# Mutating a nanobody against 7,8-dihydroneopterin aldolase

The surface this nanobody covers on 7,8-dihydroneopterin aldolase, from unclassified Bacillota, spans two helices, the loops that follow them and a proline-rich stretch near the end of the chain. Charged and nonpolar side chains lie close together there. Every structure and outcome below is computed, so statements about binding are predictions from a modelled interface, not measurements.

Target sequence: MDKIAINNISVFGYHGVLPSEQELGQEFQVSLVLGVDLSGLENDRLESVLDYRLAVDAVREIIQGSRCFLLETLAQRIARRLLSFPELQEVTVKVGKPHPPLPGVRGGVFVEIFRRQGEGLPCPEQLT

Starting nanobody sequence: EVQLVESGGGLVQAGGSLRLSCVASGIDIRFHALAWYRQPPGNERDWVATIQSSLTRYADSVKGRFTVSRDNAKNTLYLQMNSLEPEDTATYYCWDIDLDIWGQGTLVTVSS

Here is the predicted structure of the unmutated complex.
Amino acid sequence: MDKIAINNISVFGYHGVLPSEQELGQEFQVSLVLGVDLSGLENDRLESVLDYRLAVDAVREIIQGSRCFLLETLAQRIARRLLSFPELQEVTVKVGKPHPPLPGVRGGVFVEIFRRQGEGLPCPEQLT
Amino acid sequence: EVQLVESGGGLVQAGGSLRLSCVASGIDIRFHALAWYRQPPGNERDWVATIQSSLTRYADSVKGRFTVSRDNAKNTLYLQMNSLEPEDTATYYCWDIDLDIWGQGTLVTVSS
Repeated sequence: MDKIAINNISVFGYHGVLPSEQELGQEFQVSLVLGVDLSGLENDRLESVLDYRLAVDAVREIIQGSRCFLLETLAQRIARRLLSFPELQEVTVKVGKPHPPLPGVRGGVFVEIFRRQGEGLPCPEQLT
Repeated sequence: EVQLVESGGGLVQAGGSLRLSCVASGIDIRFHALAWYRQPPGNERDWVATIQSSLTRYADSVKGRFTVSRDNAKNTLYLQMNSLEPEDTATYYCWDIDLDIWGQGTLVTVSS
């Protein structure tokens, strides 16, 4: 499986269970590994491959969109959005709080999930 | 509480036009990927159109006849349906892809 990696997308958001997180917000970091088929690339043209800028835009919209309590929920929303692109076969989403309001946690709190096409998301033009 | 409520369905003659609305509450649709699906009588739900950011995509069967759009001020997703055919008869649903939330649907009947 060919892959495109997008590392450390930083977006400010208001997700979390704590009132301080919901009122003041914090930085969220997202890293993606996009499973794609690059073997059909024939003409150095953007139209022949997934435009990974769309994946970055999707992450930004999700983090800026409807608030949720759990990083796990946030990761699932990102995965659902990305798998709506028919070019994606699978995705790994790592999302977290690099500076969470948790005493003693200096390396951040991150959730990583893996999802494949057909795990509950319709791909409208999927050919079998 | 997040809700999606479709409206604007009804009976229309072939060749006619109809605009469906999906009013969202509990979300800001600017930041969401949204889709229209339809379920013809006795059949499975079929994808119709998707809007996310400024990108729109359409099923081949509706390209050139249907247009998906949104009005951020009204928090409303639209489906403009032109040149309607009897095969377009279905219950139309809006779907928030990110949240996996469906509306309850609005029935469109296209008569010959």

Residues are numbered sequentially along each chain, without an antibody numbering scheme. At the outset, the binder's CDR1 loop lies over target residues Glu61 to Ser66 and reaches Arg81. CDR2 meets the target's Glu61, Phe85 and Pro86, CDR3 runs along the helix bearing Arg77, Arg80 and Arg81, and the framework rests against the stretch around Pro122.

All mutations are in the binder. Each design is built from and compared with the best design so far, initially the starting nanobody.

## Design 1: alanine in place of Ser53

It would seem that this CDR2 mutation lowers predicted affinity. Ser53 hydrogen-bonds to the target's Glu61, whereas alanine has no hydroxyl and hardly reaches that residue. The likely cost is a contact lost with nothing to replace it. Serine stays.

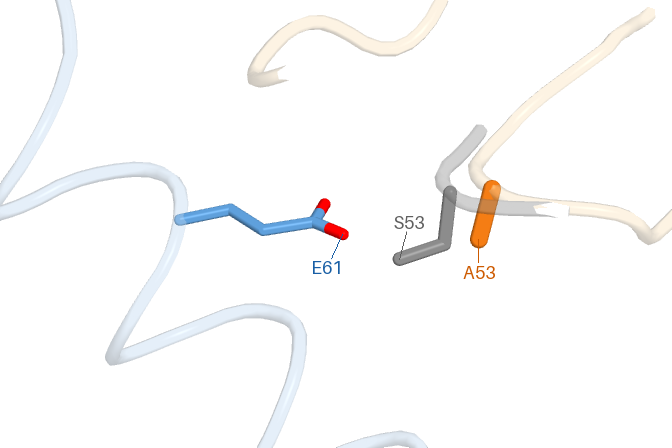
Alanine in place of Ser53 near target Glu61, with the old side chain gray, the new one orange and the target's residues blue. Here and below, any dashes link polar atoms that lie close in one sampled model; the text follows the consensus of the predictions, so the two can differ.

## Design 2: phenylalanine in place of Gln52, valine in place of Ile97

This variant is predicted to engage the target less strongly than the starting nanobody. In CDR2, Phe52 keeps glutamine's contact with target Phe85 and adds Arg81. In CDR3, the shorter Val97 retains a backbone hydrogen bond to target Arg80 but no longer rests on Ser84. Elsewhere, binder Leu55 gains target Leu54, while binder Trp47 loses target Pro124. Either mutation could be responsible, and neither is kept.

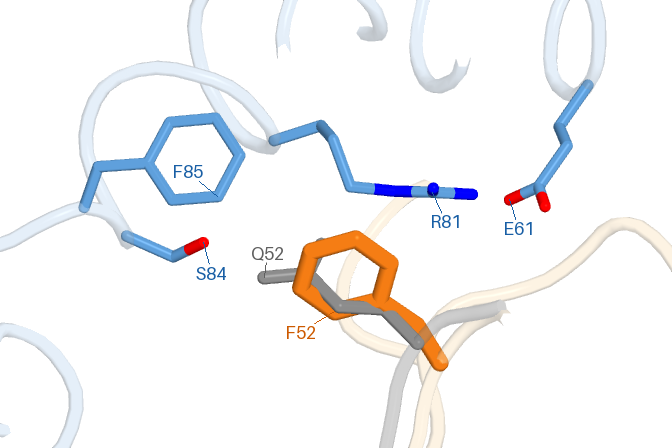
Phenylalanine in place of Gln52, with target Glu61, Arg81, Ser84 and Phe85.

## Design 3: asparagine in place of Asp98, tryptophan in place of Leu99

The modelled interaction loses a great deal of strength, and the binder cannot be placed reliably. Asp98 normally lies against target Ile62 and forms a salt bridge with Arg81, while Leu99 leans on Arg77. Removing the charge or crowding CDR3 with a large ring could each explain the result. Both mutations are discarded.

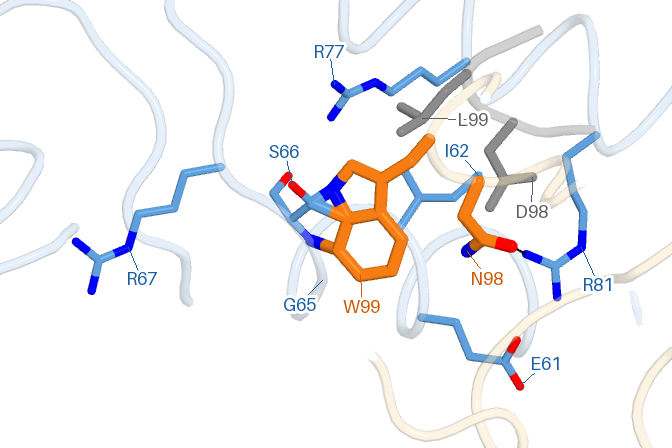
Asparagine in place of Asp98 and tryptophan in place of Leu99, with target residues including Ile62, Arg77 and Arg81.

## Design 4: phenylalanine in place of Arg30, leucine in place of Phe31

For this CDR1 variant, predicted binding persists about unchanged. Arg30 only grazes target Glu61, and Phe30 finds no consistent partner. Leu31 gives up target Gln64 but preserves the packing on Glu61 and Gly65 and the backbone hydrogen bond to Arg81. An aromatic ring therefore seems dispensable at position 31. The starting design remains in place.

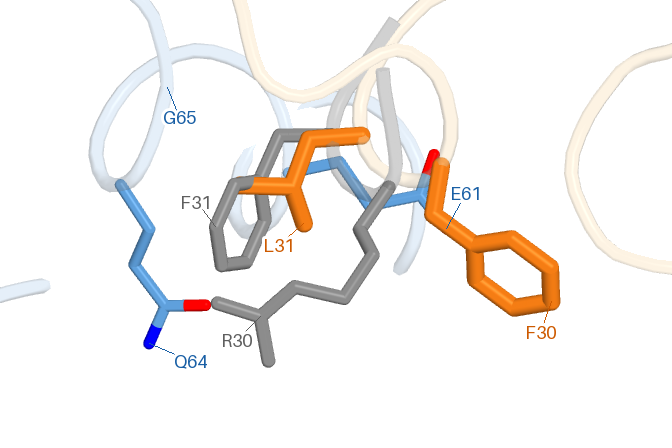
Phenylalanine in place of Arg30 and leucine in place of Phe31, with target Glu61, Gln64 and Gly65.

## Design 5: glycine in place of Arg30, arginine in place of His32

These mutations sharply weaken predicted affinity and leave no dependable model of the complex. Arg30 has little direct contact to lose, but His32 hydrogen-bonds to target Ser66. A long, positive side chain may fit poorly so near the target's Arg81, or glycine may loosen CDR1. Neither is retained.

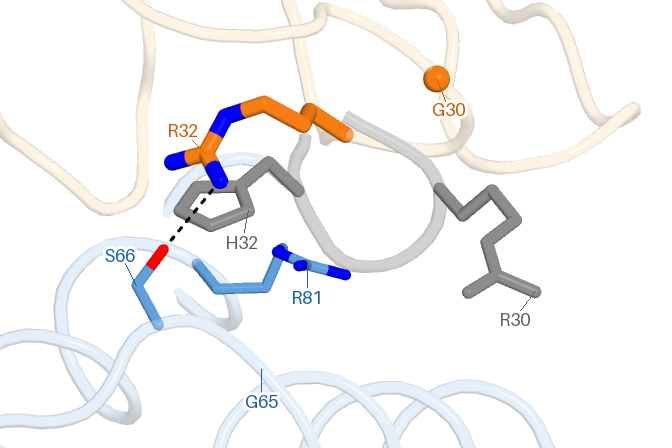
Glycine in place of Arg30 and arginine in place of His32, with target Gly65, Ser66 and Arg81.

## Design 6: asparagine in place of Ala33

Asn33 is predicted to disfavor complex formation strongly, with no convincing binding arrangement emerging. The methyl group of Ala33, in CDR1, sits against target Arg81. That space plausibly cannot accommodate a larger, polar amide, so alanine stays.

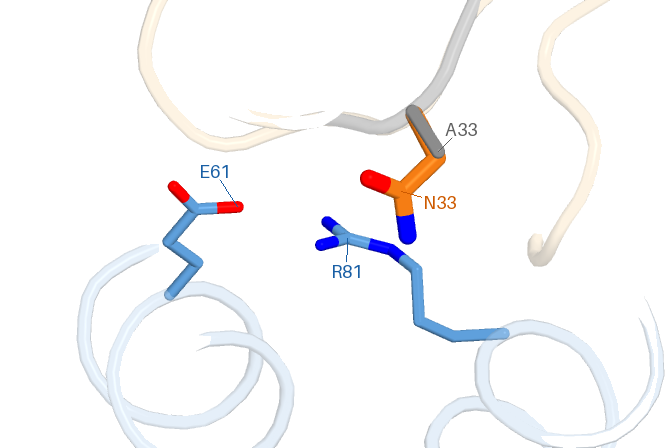
Asparagine in place of Ala33, laid onto the earlier design's pose, with target Glu61 and Arg81.

## Design 7: asparagine in place of Ile27, arginine in place of Phe31, glutamine in place of Leu99

The three together appear to leave computed affinity lower. Asn27 turns a glancing contact with target Ser66 into a hydrogen bond. However, Arg31 loses the packing on target Glu61 while keeping the other contacts of Phe31, and Gln99 only brushes Arg77 and Arg80. Binder Ile97 also leaves target Ser84. The new hydrogen bond apparently cannot offset the lost packing, and all three are dropped.

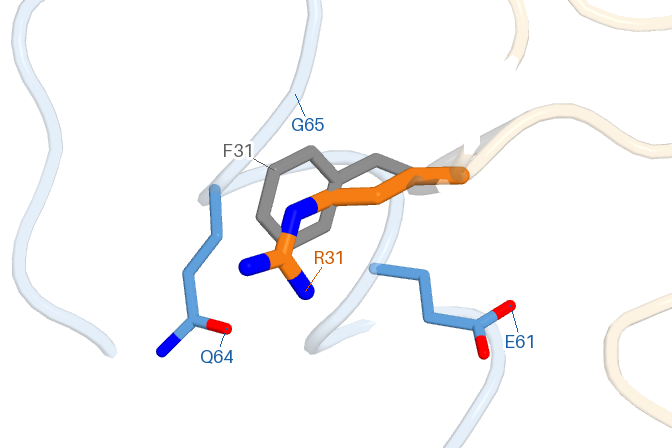
Arginine in place of Phe31, with target Glu61, Gln64 and Gly65.

## Design 8: serine in place of Gly26, leucine in place of Ser53, isoleucine in place of Leu55

This variant is expected to bind about as strongly as the best design so far. Leu53 trades the hydrogen bond to target Glu61 for packing against Leu54, Asp57, Ala58 and Glu61. Ile55 settles onto target Leu54, and Ser26 loses glycine's marginal contact with Ser66. Packing may thus substitute for the hydrogen bond at position 53, although the accompanying mutations blur the comparison. Nothing is carried forward.

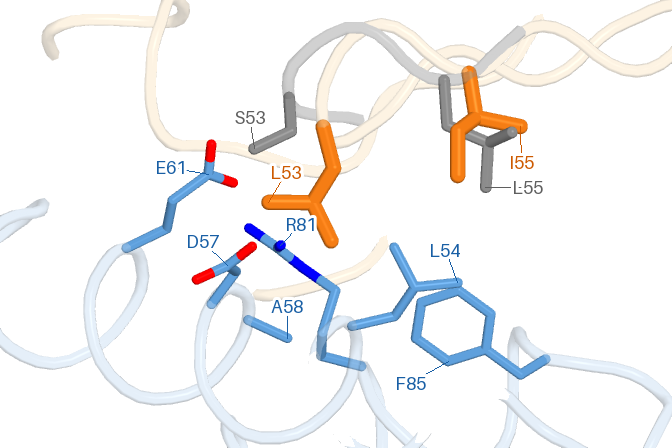
Leucine in place of Ser53 and isoleucine in place of Leu55, with target residues including Leu54, Asp57, Ala58 and Glu61.

## Design 9: histidine in place of Phe31

The interaction made by the His31 variant loses predicted strength. The backbone hydrogen bond to target Arg81 survives, but the side-chain packing on Glu61, Gln64 and Gly65 disappears. A smaller, more polar ring seems to cover this helix end poorly. Phenylalanine stays.

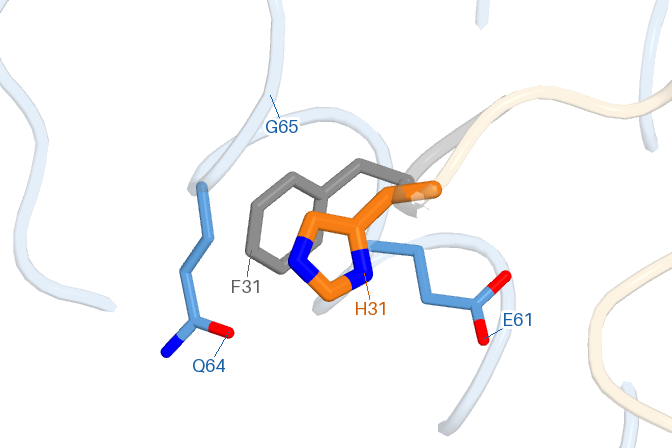
Histidine in place of Phe31, with target Glu61, Gln64 and Gly65.

## Design 10: glycine in place of Ser53, serine in place of Arg57, phenylalanine in place of Leu99

For this variant, modelled binding deteriorates severely, and the binder's position becomes uncertain. The original residues touch target Glu61, Pro86 and Arg77, respectively. Two are shortened and the third enlarged, so the loss cannot be traced to any one. The set is rejected.

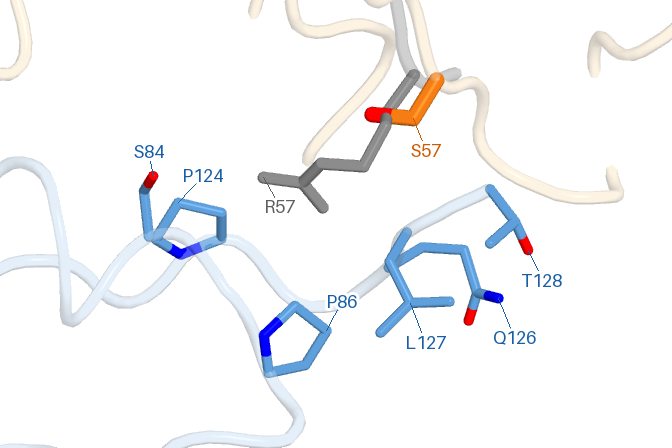
Serine in place of Arg57, with target residues including Ser84, Pro86 and Pro124.

## Design 11: histidine in place of Phe31, phenylalanine in place of Gln52

This pair greatly weakens predicted affinity. His31 again keeps only its backbone bond to target Arg81, while Phe52 lies on Phe85 as glutamine did. The whole binder shifts: its Trp47 loses target Pro124 and Glu125, and its Trp95 loses Pro122, although its Arg45 picks up Pro124. The drop exceeds that with His31 alone, suggesting that Phe52 adds to the damage. Neither is kept.

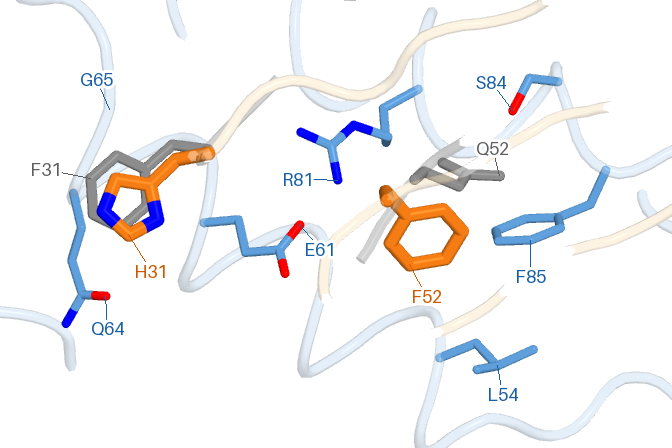
Histidine in place of Phe31 and phenylalanine in place of Gln52, with target residues including Glu61, Gln64, Arg81 and Phe85.

## Design 12: leucine in place of Phe31, serine in place of Asp100

Together these are predicted to favor complex formation, making this the best design so far. Leu31 behaves as in design 4, and binder Leu55 gains contact with target Leu54. In CDR3, Ser100 still lies against target Arg80 but gives up aspartate's salt bridge. That bridge appears dispensable, perhaps because exposed charge pairs compete with water. The contacts do not clearly explain the gain, and both mutations go forward.

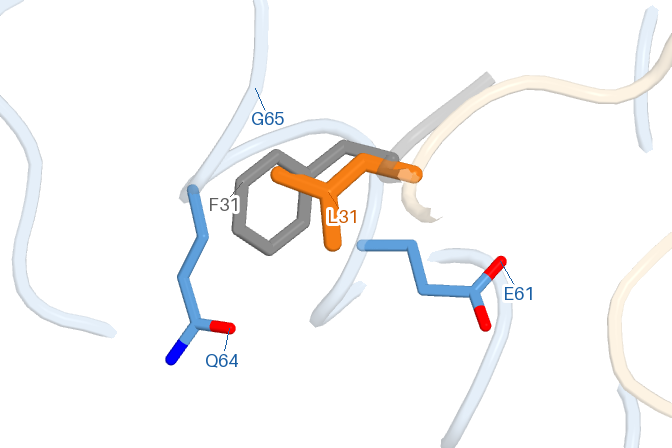
Leucine in place of Phe31, with target Glu61, Gln64 and Gly65.

## Design 13: isoleucine in place of Leu31

It would seem that Ile31 lowers modelled affinity. It holds onto target Glu61 and the backbone bond to Arg81, but misses Gly65. Binder Ile97 gains a backbone bond to target Arg80, while binder Trp47 loses Pro124. Isoleucine branches closer to the backbone than leucine, so shape probably matters alongside hydrophobicity. Leucine stays.

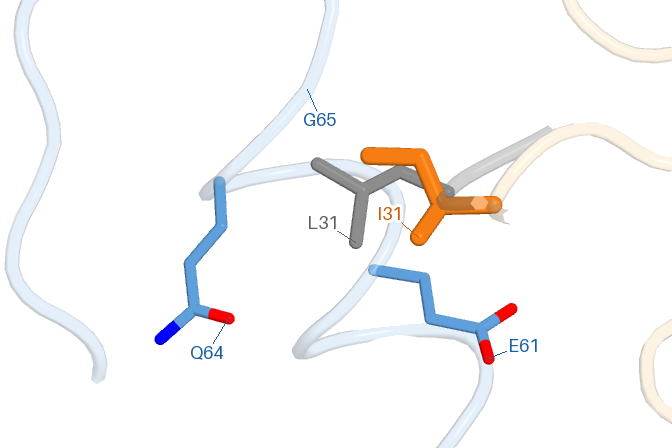
Isoleucine in place of Leu31, with target Glu61, Gln64 and Gly65.

## Design 14: tyrosine in place of His32

The Tyr32 variant is predicted to engage the target far less strongly than design 12. The hydrogen bond to target Ser66 now goes to its backbone, and binder Leu31 loses Gly65. The longer side chain may displace CDR1, although these modest changes do not fully explain so large a drop. Histidine stays.

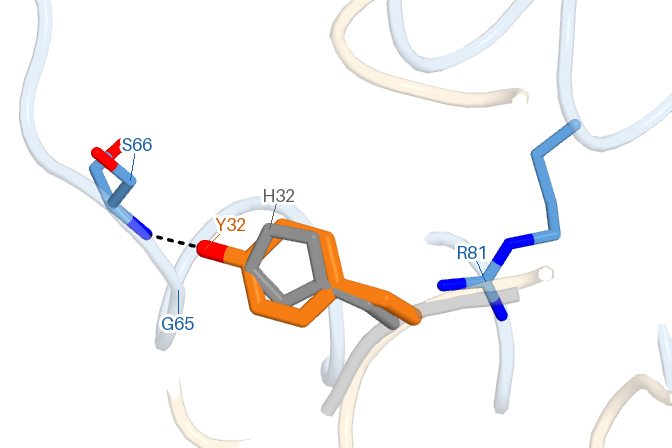
Tyrosine in place of His32, with target Gly65, Ser66 and Arg81.

## Design 15: leucine in place of Arg57

The computed interaction keeps roughly the strength of design 12. Leu57 rests on target Pro86 just as arginine does, while binder Leu55 moves from target Leu54 to Phe85. The proline ring seems to need a hydrocarbon partner, with no requirement for charge. The mutation is not adopted.

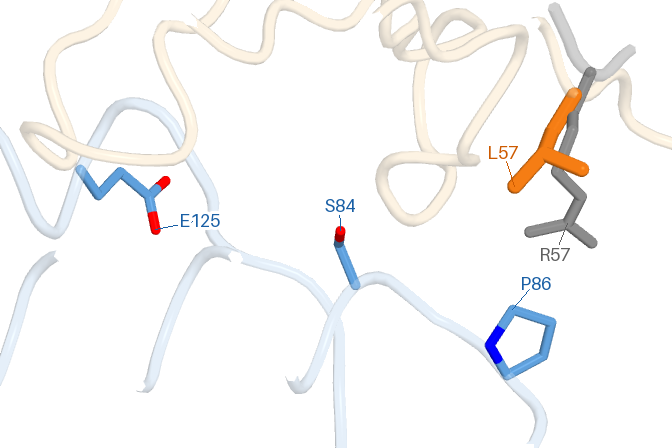
Leucine in place of Arg57, with target Ser84, Pro86 and Glu125.

## Design 16: tyrosine in place of Gln52

For the Tyr52 variant, predicted binding improves. In design 12, Gln52 touches target Phe85 and hydrogen-bonds to Ser84. Tyrosine keeps both interactions, adds a hydrogen bond to the Ser84 backbone and packs against Arg81. A ring tipped with a hydroxyl appears to suit this partly polar site. This becomes the best design so far.

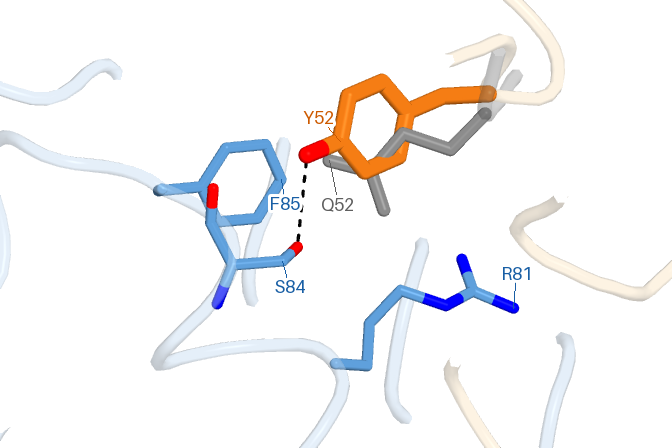
Tyrosine in place of Gln52, with target Arg81, Ser84 and Phe85.

## Design 17: serine in place of Ile97

Ser97 drastically weakens predicted affinity, and no trustworthy placement of the binder remains. Ile97 lies against target Ser84. A small polar residue presumably leaves a gap there or unsettles CDR3, consistent with the loss of that contact by valine in design 2. Isoleucine stays.

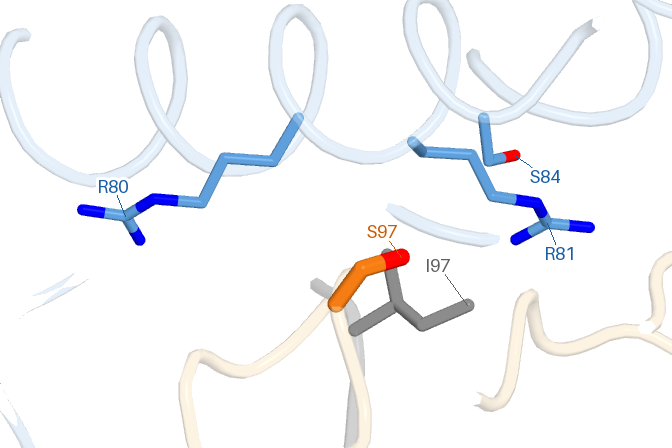
Serine in place of Ile97, with target Arg80, Arg81 and Ser84.

## Design 18: phenylalanine in place of Tyr52

Phe52 is expected to disfavor complex formation relative to design 16. The ring still lies on target Arg81 and Phe85, but the hydrogen bonds to Ser84 vanish. Binder Tyr37 also loses target Pro122, and binder Asp98 stops packing on Arg81. Because only the hydroxyl is removed, this comparison supports its role in anchoring the ring. Tyrosine stays.

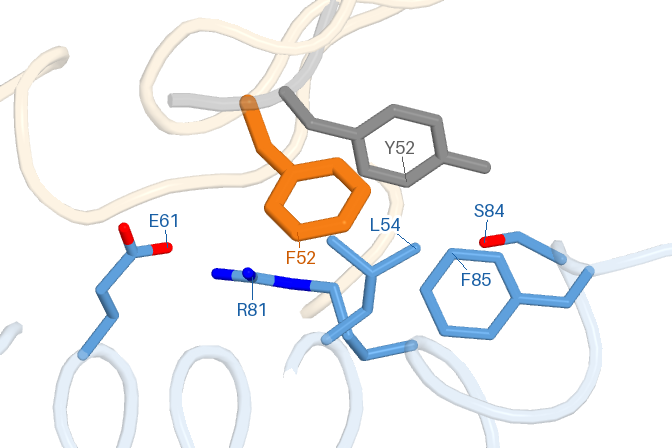
Phenylalanine in place of Tyr52, with target residues including Arg81, Ser84 and Phe85.

## Design 19: proline in place of Ser53, isoleucine in place of Arg57, valine in place of Trp95

These three appear to raise predicted affinity above that of design 16, and all are kept. Pro53 replaces the hydrogen bond to target Glu61 with packing, and Ile57 maintains the contact with Pro86. In CDR3, Val95 gives up tryptophan's contact with target Pro122, and binder Asp98 loses its packing on Arg81. Proline may stiffen CDR2, but the contacts do not account for the gain, and no single mutation can be credited.

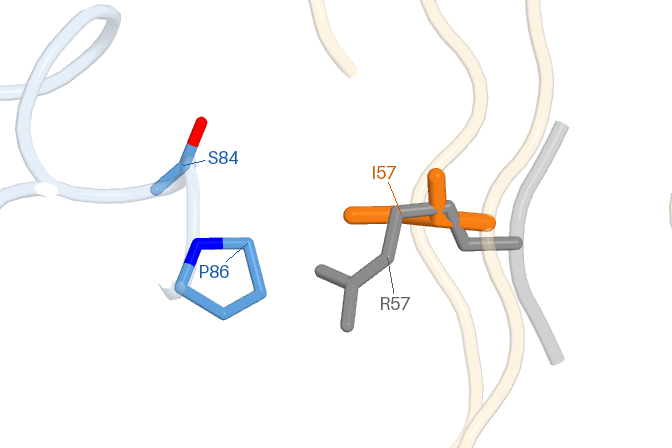
Isoleucine in place of Arg57, with target Ser84 and Pro86.

## The resulting nanobody

Design 19 is the best overall. It carries Leu31, Tyr52, Pro53, Ile57, Val95 and Ser100, has a confidently modelled interface, and is predicted to bind far more strongly than the starting nanobody.

Final sequence: EVQLVESGGGLVQAGGSLRLSCVASGIDIRLHALAWYRQPPGNERDWVATIYPSLTIYADSVKGRFTVSRDNAKNTLYLQMNSLEPEDTATYYCVDIDLSIWGQGTLVTVSS

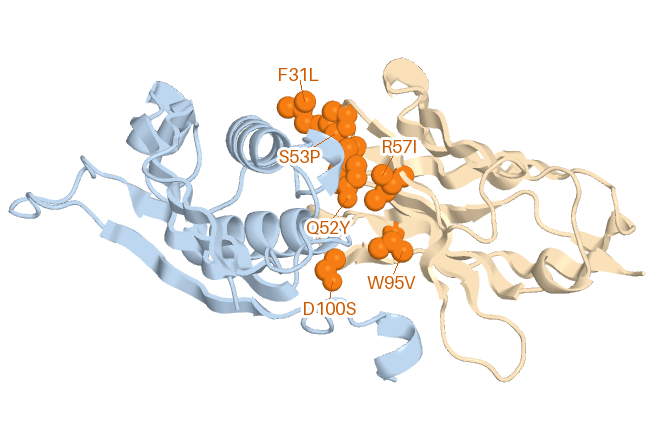
The whole final complex, with the target pale blue, the binder pale orange and side chains that differ from the start as orange spheres.

## What this target wants from a binder

The predictions favor a binder that surrounds the target's Arg81. In the final model, binder Leu31 offers it a backbone hydrogen bond, Ala33 and Tyr52 pack against it, and Asp98 supplies a salt bridge. Position 52 does best with tyrosine, whose ring also covers target Phe85 while its hydroxyl can reach Ser84.

In CDR1, the models favor leucine or phenylalanine at 31 against target Glu61, histidine at 32 for Ser66, and a small residue at 33. In CDR3, they support keeping Ile97 against target Arg80 and Ser84. Asp98 and Leu99, the latter on target Arg77, also seem worth preserving, though neither is tested alone.

Other positions look more tolerant. Binder residue 53 can meet target Glu61 through either a hydrogen bond or packing, residue 57 can cover Pro86 with an aliphatic chain, and residue 100 need not be charged. Binder Arg45 and Trp102 hold the target's Pro122 to Pro124 stretch without Trp95.

The predictions argue against histidine or isoleucine at 31, longer side chains at 32, asparagine at 33, phenylalanine at 52, alanine at 53 and serine at 97.